# A minibinder for intraflagellar transport protein 22

The starting design was a 69-residue minibinder set against an exposed strand and a neighbouring helix of intraflagellar transport protein 22 homolog, from Clupeocephala.

Target: MFKAKILFIGPSESGKTVLANFLSDTTENVGGEYRPTQGVRILEFESQPEGSGDNKKCEVELWDCSGDFKFESCWPALMKDSSGVVIIFNPDVPSHLKEIETWHSLFIASQGLQDNQCLLIAHHKPGSGVEDGRLPLATHLSRLPLIHSNLEEEPENVRQTFCRYLGNVVNTMSESREREEMSIIT

Starting design: ELEIENPLIVENDDGDPVFIFPKERPPKNEARPKFVLARQRKDDPDDIELFDRVYADTLEELKEIARAL

The predicted pose of the binder on its target:
């Protein structure tokens, strides 16, 4: 069984927490919704990466990270041993399009992650005009896998796409392990 | 349910910062509070070690574990 540490990052009010709860099947706490201190939420769940078969479940450790720069002292710890980074943003908010350049630089470019270890989620809020058109993204962001999330209308598409992304992450982890074994033999 | 600052930072006995992140507990079977601890060496900021599956029932117990890392 693979263990994958996945970071959820991005601008404030992008819907990171809603997506994290949905993907982990975390039910909302009745009467306990107040959380007095939040830098990082760590959610553990099992998922079936696409193309892995029934015998290759993945244990996901999802780190739902605050977008507040006051927590930057802990960011090296957030990145340690991460297998993938997901940037969530609201495509209808112009400031988010600028902010994700910073998040990419801080968490993706700094680690030298492969493009298939990264995922962009354009999360659409209820009642917004859903548009599957072109986003004005810079070249380095436009190379990353991009999906549009609409939990109100197509919730299972979001889950299926995340499982596909996990398949890419697990394949990358498997390739690195195999390459290391080849270097020992050679 | 142990409520702490997130992250909580504790110095270990060698003077290294230890970052403490709480994990959300599953709602069934009153599991003990779980944490991930990250020790960053004061003399080498790139030397970070993660300690997964740390359990503590009190803040004092949690700090004692962190100090020993």

The binder's second strand ran beside the target's, with binder Glu24 bonded backbone to backbone with target Ile42. Binder Phe21 lay among target Val40, Ile42, Trp63, Cys74, Ala77 and Leu78, while binder Lys23 formed salt bridges with target Glu44 and Glu61. All structures and binding effects here are computed estimates that await experimental confirmation.

## N6S/P7W

When N6S/P7W was introduced, predicted binding declined. In the binder's first loop, Asn6 had hydrogen-bonded to the backbone of target Val40, and Pro7 had rested against target Phe71 and Cys74. Neither replacement kept a steady contact, perhaps because the loop could not accommodate tryptophan.

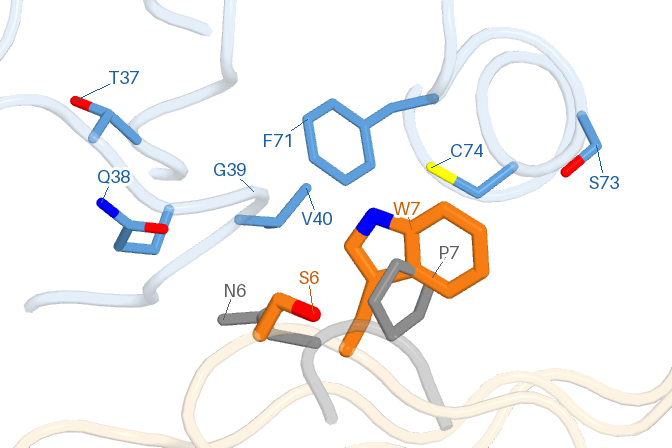
N6S/P7W near target Gly39, Val40, Phe71 and Cys74, with old side chains gray, new ones orange and target residues blue. Only one of the repeated predictions is pictured each time, with dashes for its possible hydrogen bonds; a bond that most other predictions lack is treated as absent in the text.

## F19Y/K23R/R53K

F19Y/K23R/R53K was expected to leave affinity intact. On the binder's second strand, Tyr19 preserved the packing against target Ser73 and Cys74 and added a hydrogen bond, while Arg23 kept both salt bridges. Binder Lys53 no longer sat near the like-charged target Lys3. These conservative mutations were not retained.

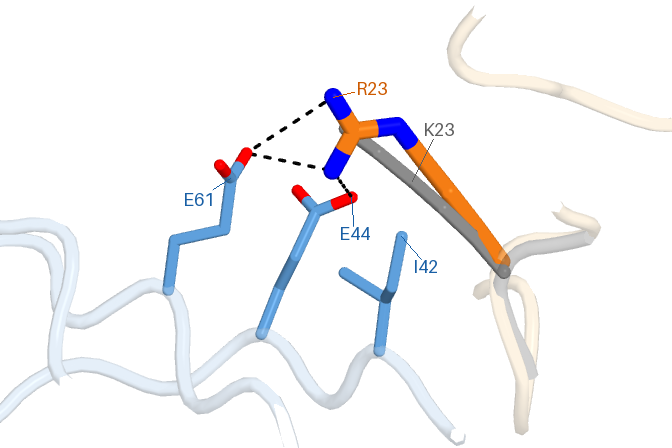
K23R with target Ile42, Glu44 and Glu61.

## A38L/I48V

The A38L/I48V variant's affinity probably sank far below that of the working design, the best so far. Binder Leu38, on the third strand, reached target Trp63, Ala77 and Leu78, but binder Phe21 lost Trp63 and Ala77, suggesting crowding. On the binder's fourth strand, Val48 traded target Pro76 for Ala77.

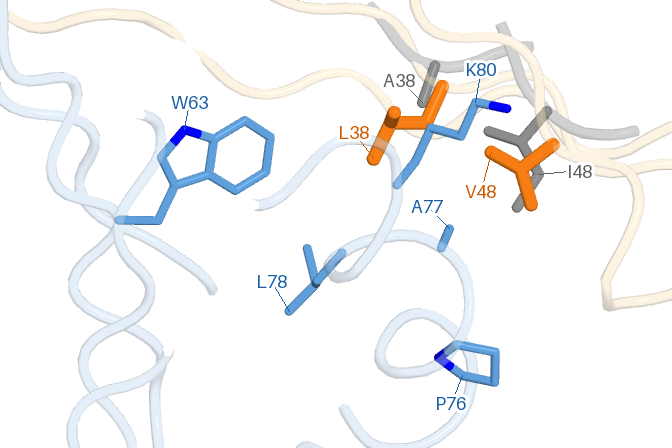
I48V and A38L with target Trp63, Pro76, Ala77, Leu78 and Lys80.

## I4G/N6S/K34Q

For I4G/N6S/K34Q, predicted binding was flat. Binder position 4 had no steady contact either way, and Ser6 kept the hydrogen bond to target Val40 this time, casting suspicion on P7W earlier. Binder Gln34, on the third strand, gave up a salt bridge to target Glu44, which therefore seemed dispensable. The working design stayed unchanged.

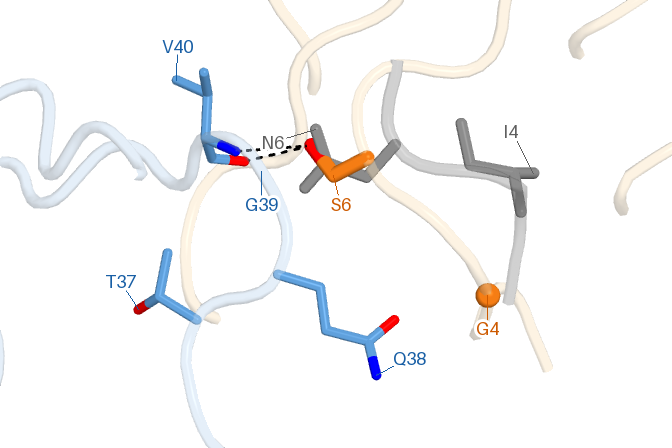
N6S and I4G near target Thr37, Gln38, Gly39 and Val40.

## K23E/K34R

With the working design as the baseline, K23E/K34R sharply lowered predicted affinity. Binder Glu23 still touched target Ile42 but lost the salt bridges to Glu44 and Glu61, and binder Arg34 also let go of Glu44. Bringing an acid to this acidic patch was the likeliest problem, and a new bridge from binder Arg53 did not compensate.

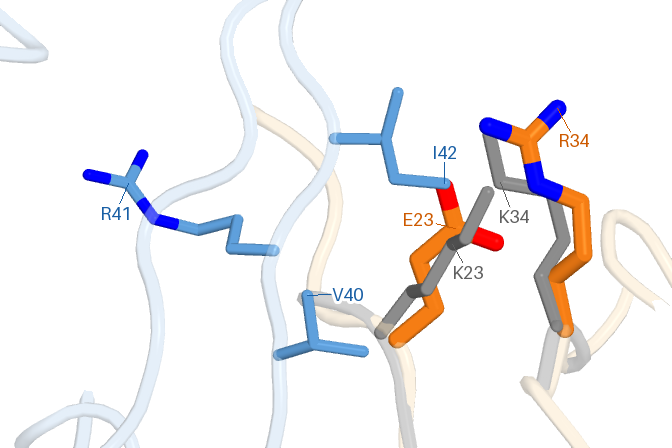
K23E and K34R near target Val40, Arg41 and Ile42, with the old binder laid onto the new pose.

## F21T/A38L/I48L

F21T/A38L/I48L likely bound far more loosely, and no reliable pose emerged. Threonine at binder position 21 was probably too small and polar for the hydrophobic pocket around target Trp63. However, A38L had already featured in a large predicted loss, and I48L altered the residue facing target Pro76.

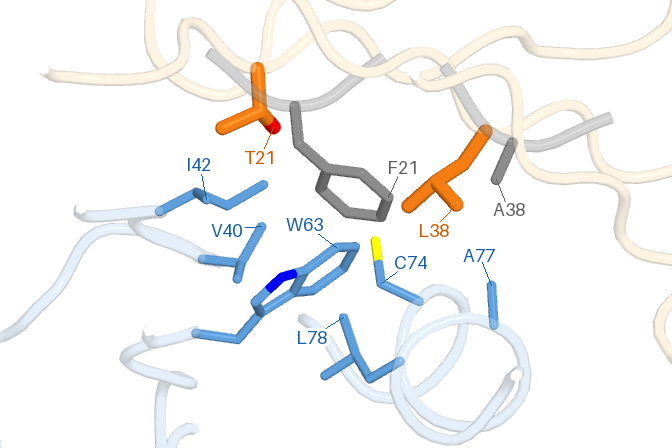
F21T and A38L with target Val40, Ile42, Trp63, Cys74, Ala77 and Leu78.

## F21L/L50F

When F21L/L50F entered the working design, modelled binding declined. Binder Leu21 touched only target Trp63, suggesting that leucine could not fill the pocket as the aromatic ring had. On the binder's fourth strand, Phe50 added target Ala77 to its contact with Lys80, while Ile48 lost its hydrogen bond to that lysine.

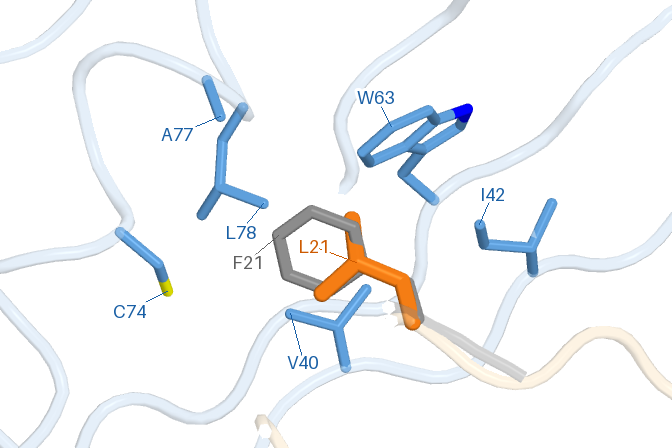
F21L with target Val40, Ile42, Trp63, Cys74, Ala77 and Leu78.

## F21Q/E24V/Q40L

F21Q/E24V/Q40L was expected to lower affinity greatly, and its placement was uncertain. The binder offered a polar amide to the hydrophobic pocket and lost the acid that had paired with target Arg41. Either could have hurt, whereas binder Gln40 had only grazed target Pro76.

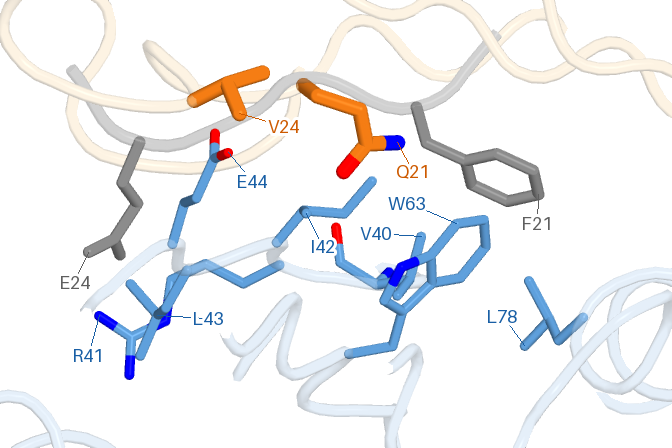
F21Q and E24V with target Val40, Arg41, Ile42, Leu43 and Trp63.

## F21M/Q40I/L50E

The F21M/Q40I/L50E variant's affinity probably fell far below the working design's, again without a dependable pose. Methionine kept binder position 21 hydrophobic but lacked the broad ring. Binder Glu50 also replaced a leucine that had lain against target Lys80, so the pocket mutation could not be blamed alone.

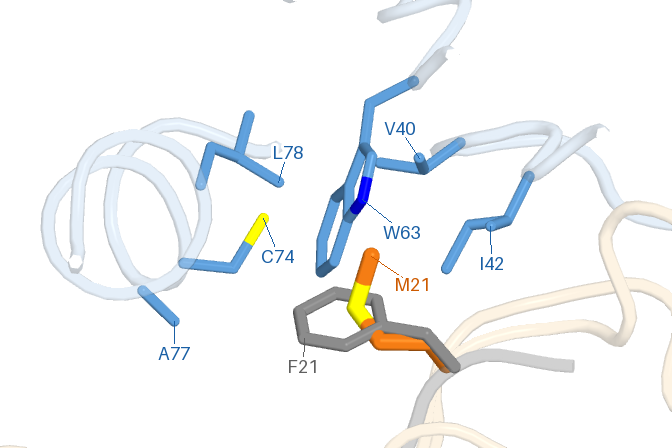
F21M, laid onto the earlier design's pose, with target Val40, Ile42, Trp63 and Leu78.

## I48G/L50E

For I48G/L50E, predicted binding was steeply down, and the binder could not be placed with confidence. Its Ile48 and Leu50 had covered target Pro76 and Lys80. Removing one side chain and charging the other presumably stripped away that cover, and glycine may also have destabilized the strand.

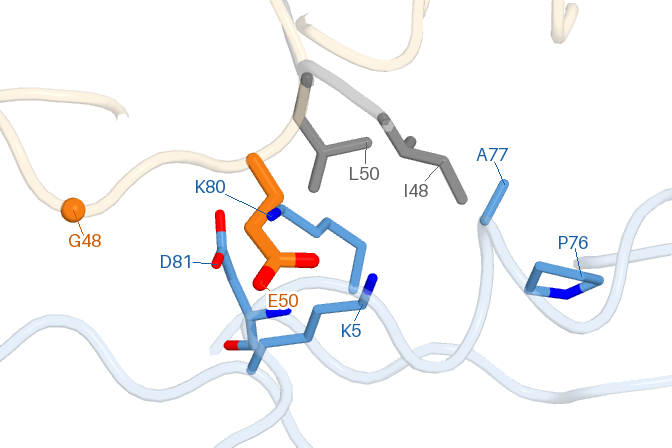
I48G and L50E, laid onto the earlier design's pose, near target Lys5, Pro76, Lys80 and Asp81.

## P26K/D52S

Against the working design, P26K/D52S raised predicted affinity. Binder Pro26, just past the second strand, had made no steady contact. Lys26 touched target Ser24 and formed a backbone hydrogen bond with target Glu44, plausibly extending the strand pairing, since lysine has the backbone NH that proline lacks.

Binder Ser52 meanwhile removed a negative loop charge near target Glu44 and Glu61. Either mutation could have helped, and both were carried forward. In this new working design, binder Arg25 formed salt bridges with target Glu44 and Glu59.

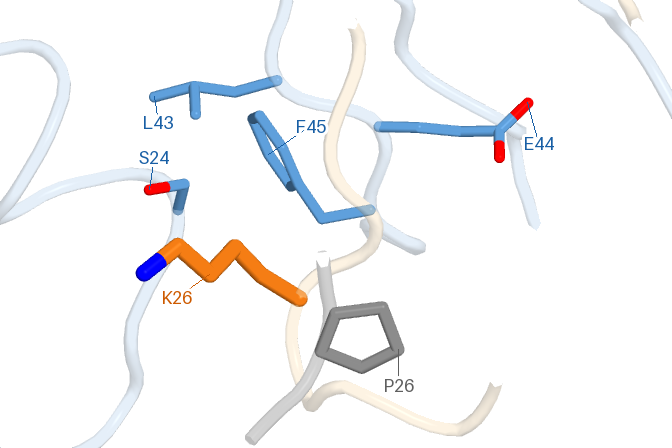
P26K with target Ser24, Leu43, Glu44 and Phe45, with the old binder laid onto the new pose.

## P22I/K34R/I48Y

P22I/K34R/I48Y likely bound far more loosely than the working design, and the pose shifted. Binder Ile22 lost the backbone hydrogen bond that Pro22 had made with target Ile42, and Arg34 missed target Glu44. The bulkier binder Tyr48 kept target Pro76 and Ala77 but lost Lys80. Disturbing both the strand and helix contacts may explain the large drop.

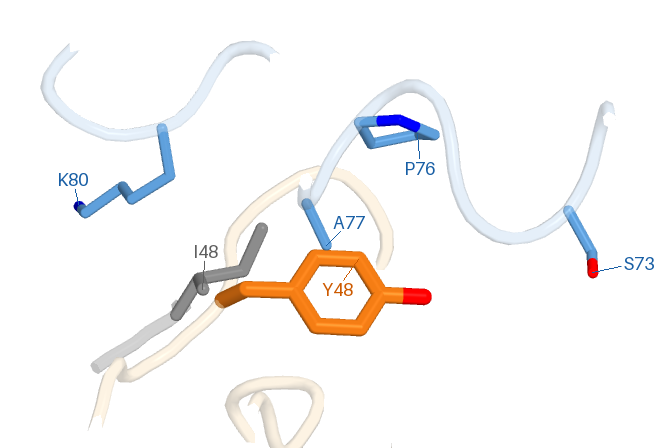
I48Y with target Ser73, Pro76, Ala77 and Lys80.

## I9F/K26N

When I9F/K26N was introduced, predicted binding declined. Binder Asn26 lost the contacts with target Ser24 and Glu44, so a backbone NH alone was apparently insufficient, and lysine's length or charge may have mattered. On the binder's first strand, Phe9 lost a slight touch with target Ser73.

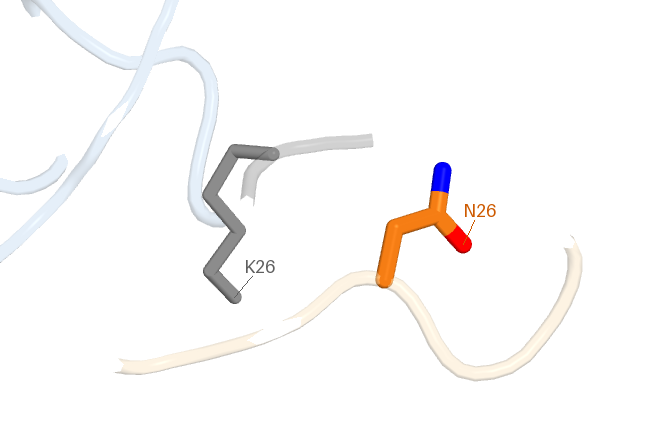
K26N, with the old binder laid onto the new pose and no target residue close enough to draw.

## N6D/I9W

N6D/I9W was expected to lower affinity. Binder Asp6 left target Gly39 and Val40 and only brushed Lys70 and Phe71, while binder Trp9 found no steady partner. Binder Phe21 also lost target Ile42, hinting that the disturbance spread to the pocket.

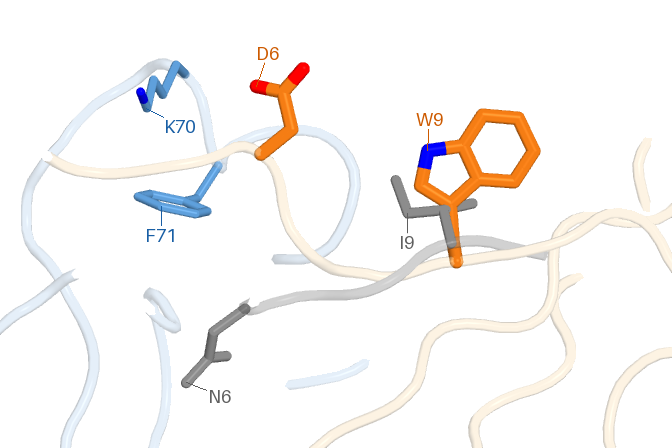
N6D and I9W near target Lys70 and Phe71, with the old binder laid onto the new pose.

## F19Q/K23R/K34R

The F19Q/K23R/K34R variant's affinity probably slipped below the working design's. Binder Gln19 hydrogen-bonded to target Ser73 but no longer packed against it, and binder Phe21 lost target Ile42. Binder Arg23 kept its bridges, while Arg34 made none. Since K23R had been tolerated before, the missing ring or K34R was more suspect.

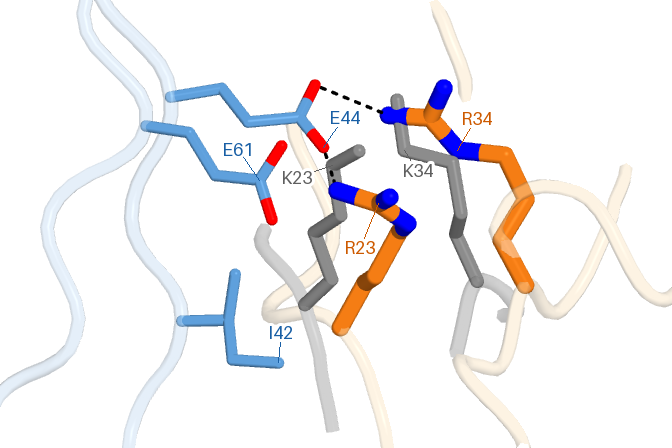
K23R and K34R with target Ile42, Glu44 and Glu61.

## P7T/R25E

For P7T/R25E, predicted binding was down. Binder Glu25 forfeited the salt bridges to target Glu44 and Glu59, consistent with charge repulsion. Binder Thr7 kept target Phe71, lost Cys74 and took over the hydrogen bond to Val40 from binder Asn6, so the loop may have contributed too.

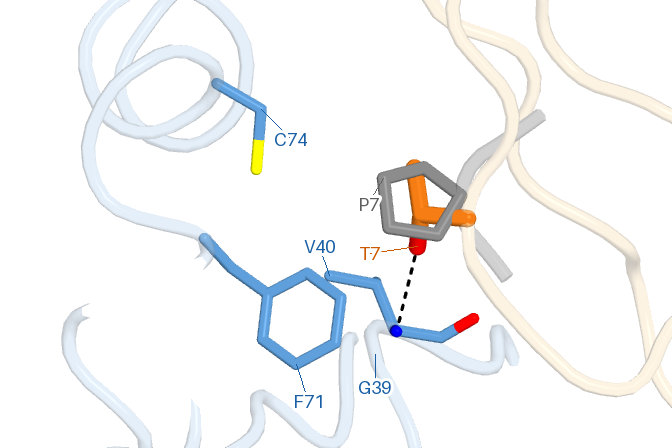
P7T with target Gly39, Val40, Phe71 and Cys74.

## E5D/N6G/D46N

Relative to the working design, E5D/N6G/D46N raised predicted affinity, and all three mutations were kept. Binder Asp5 only brushed target Arg35, Gly6 gave up the hydrogen bond to target Val40, and Asn46, in another loop, had no steady contact. These contacts did not explain the gain, though they suggested that the Asn6 bond was not essential.

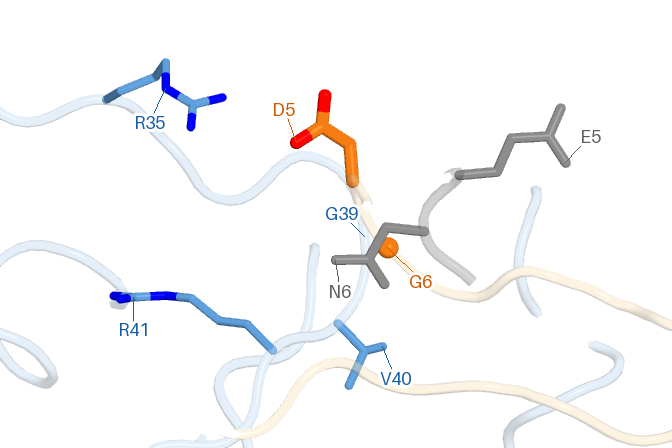
N6G and E5D near target Arg35, Gly39, Val40 and Arg41.

## What this target wants from a binder

The best design carried E5D/N6G/P26K/D46N/D52S. It had a confidently modelled interface and was predicted to bind far better than the starting design.

Final design: ELEIDGPLIVENDDGDPVFIFPKERKPKNEARPKFVLARQRKDDPNDIELFSRVYADTLEELKEIARAL

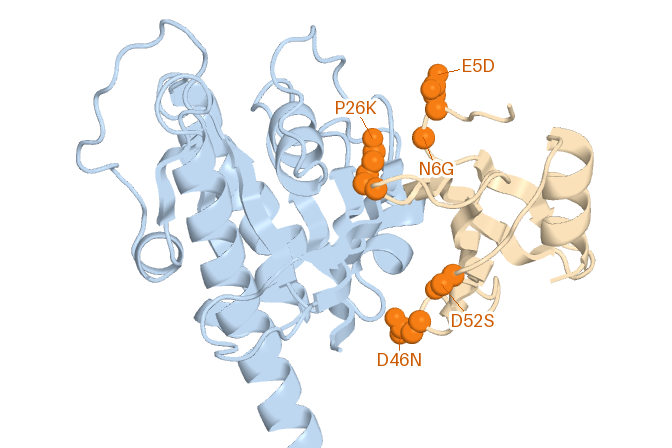
The final complex, with the target pale blue, the binder pale orange and side chains that differ from the start as orange spheres.

The predictions favored phenylalanine at binder position 21, filling the pocket around target Trp63, with an aromatic at 19 and Pro7 beside target Phe71. Binder Val36, Ile48 and Leu50 supplied the surrounding hydrophobic cover, and a small residue at 38 seemed to leave room for the ring.

They also favored backbone pairing from binder Pro22, Glu24 and Lys26 to target Ile42 and Glu44. The acidic patch of target Glu44, Glu59 and Glu61 suited lysine or arginine at binder position 23, arginine at 25 and a neutral residue at 52.

Although no mutation was tested alone, the predictions argued against acids at binder positions 23, 25 and 50, replacements for Phe21 or Ile48, arginine at 34, and added bulk at 7, 9 or 38.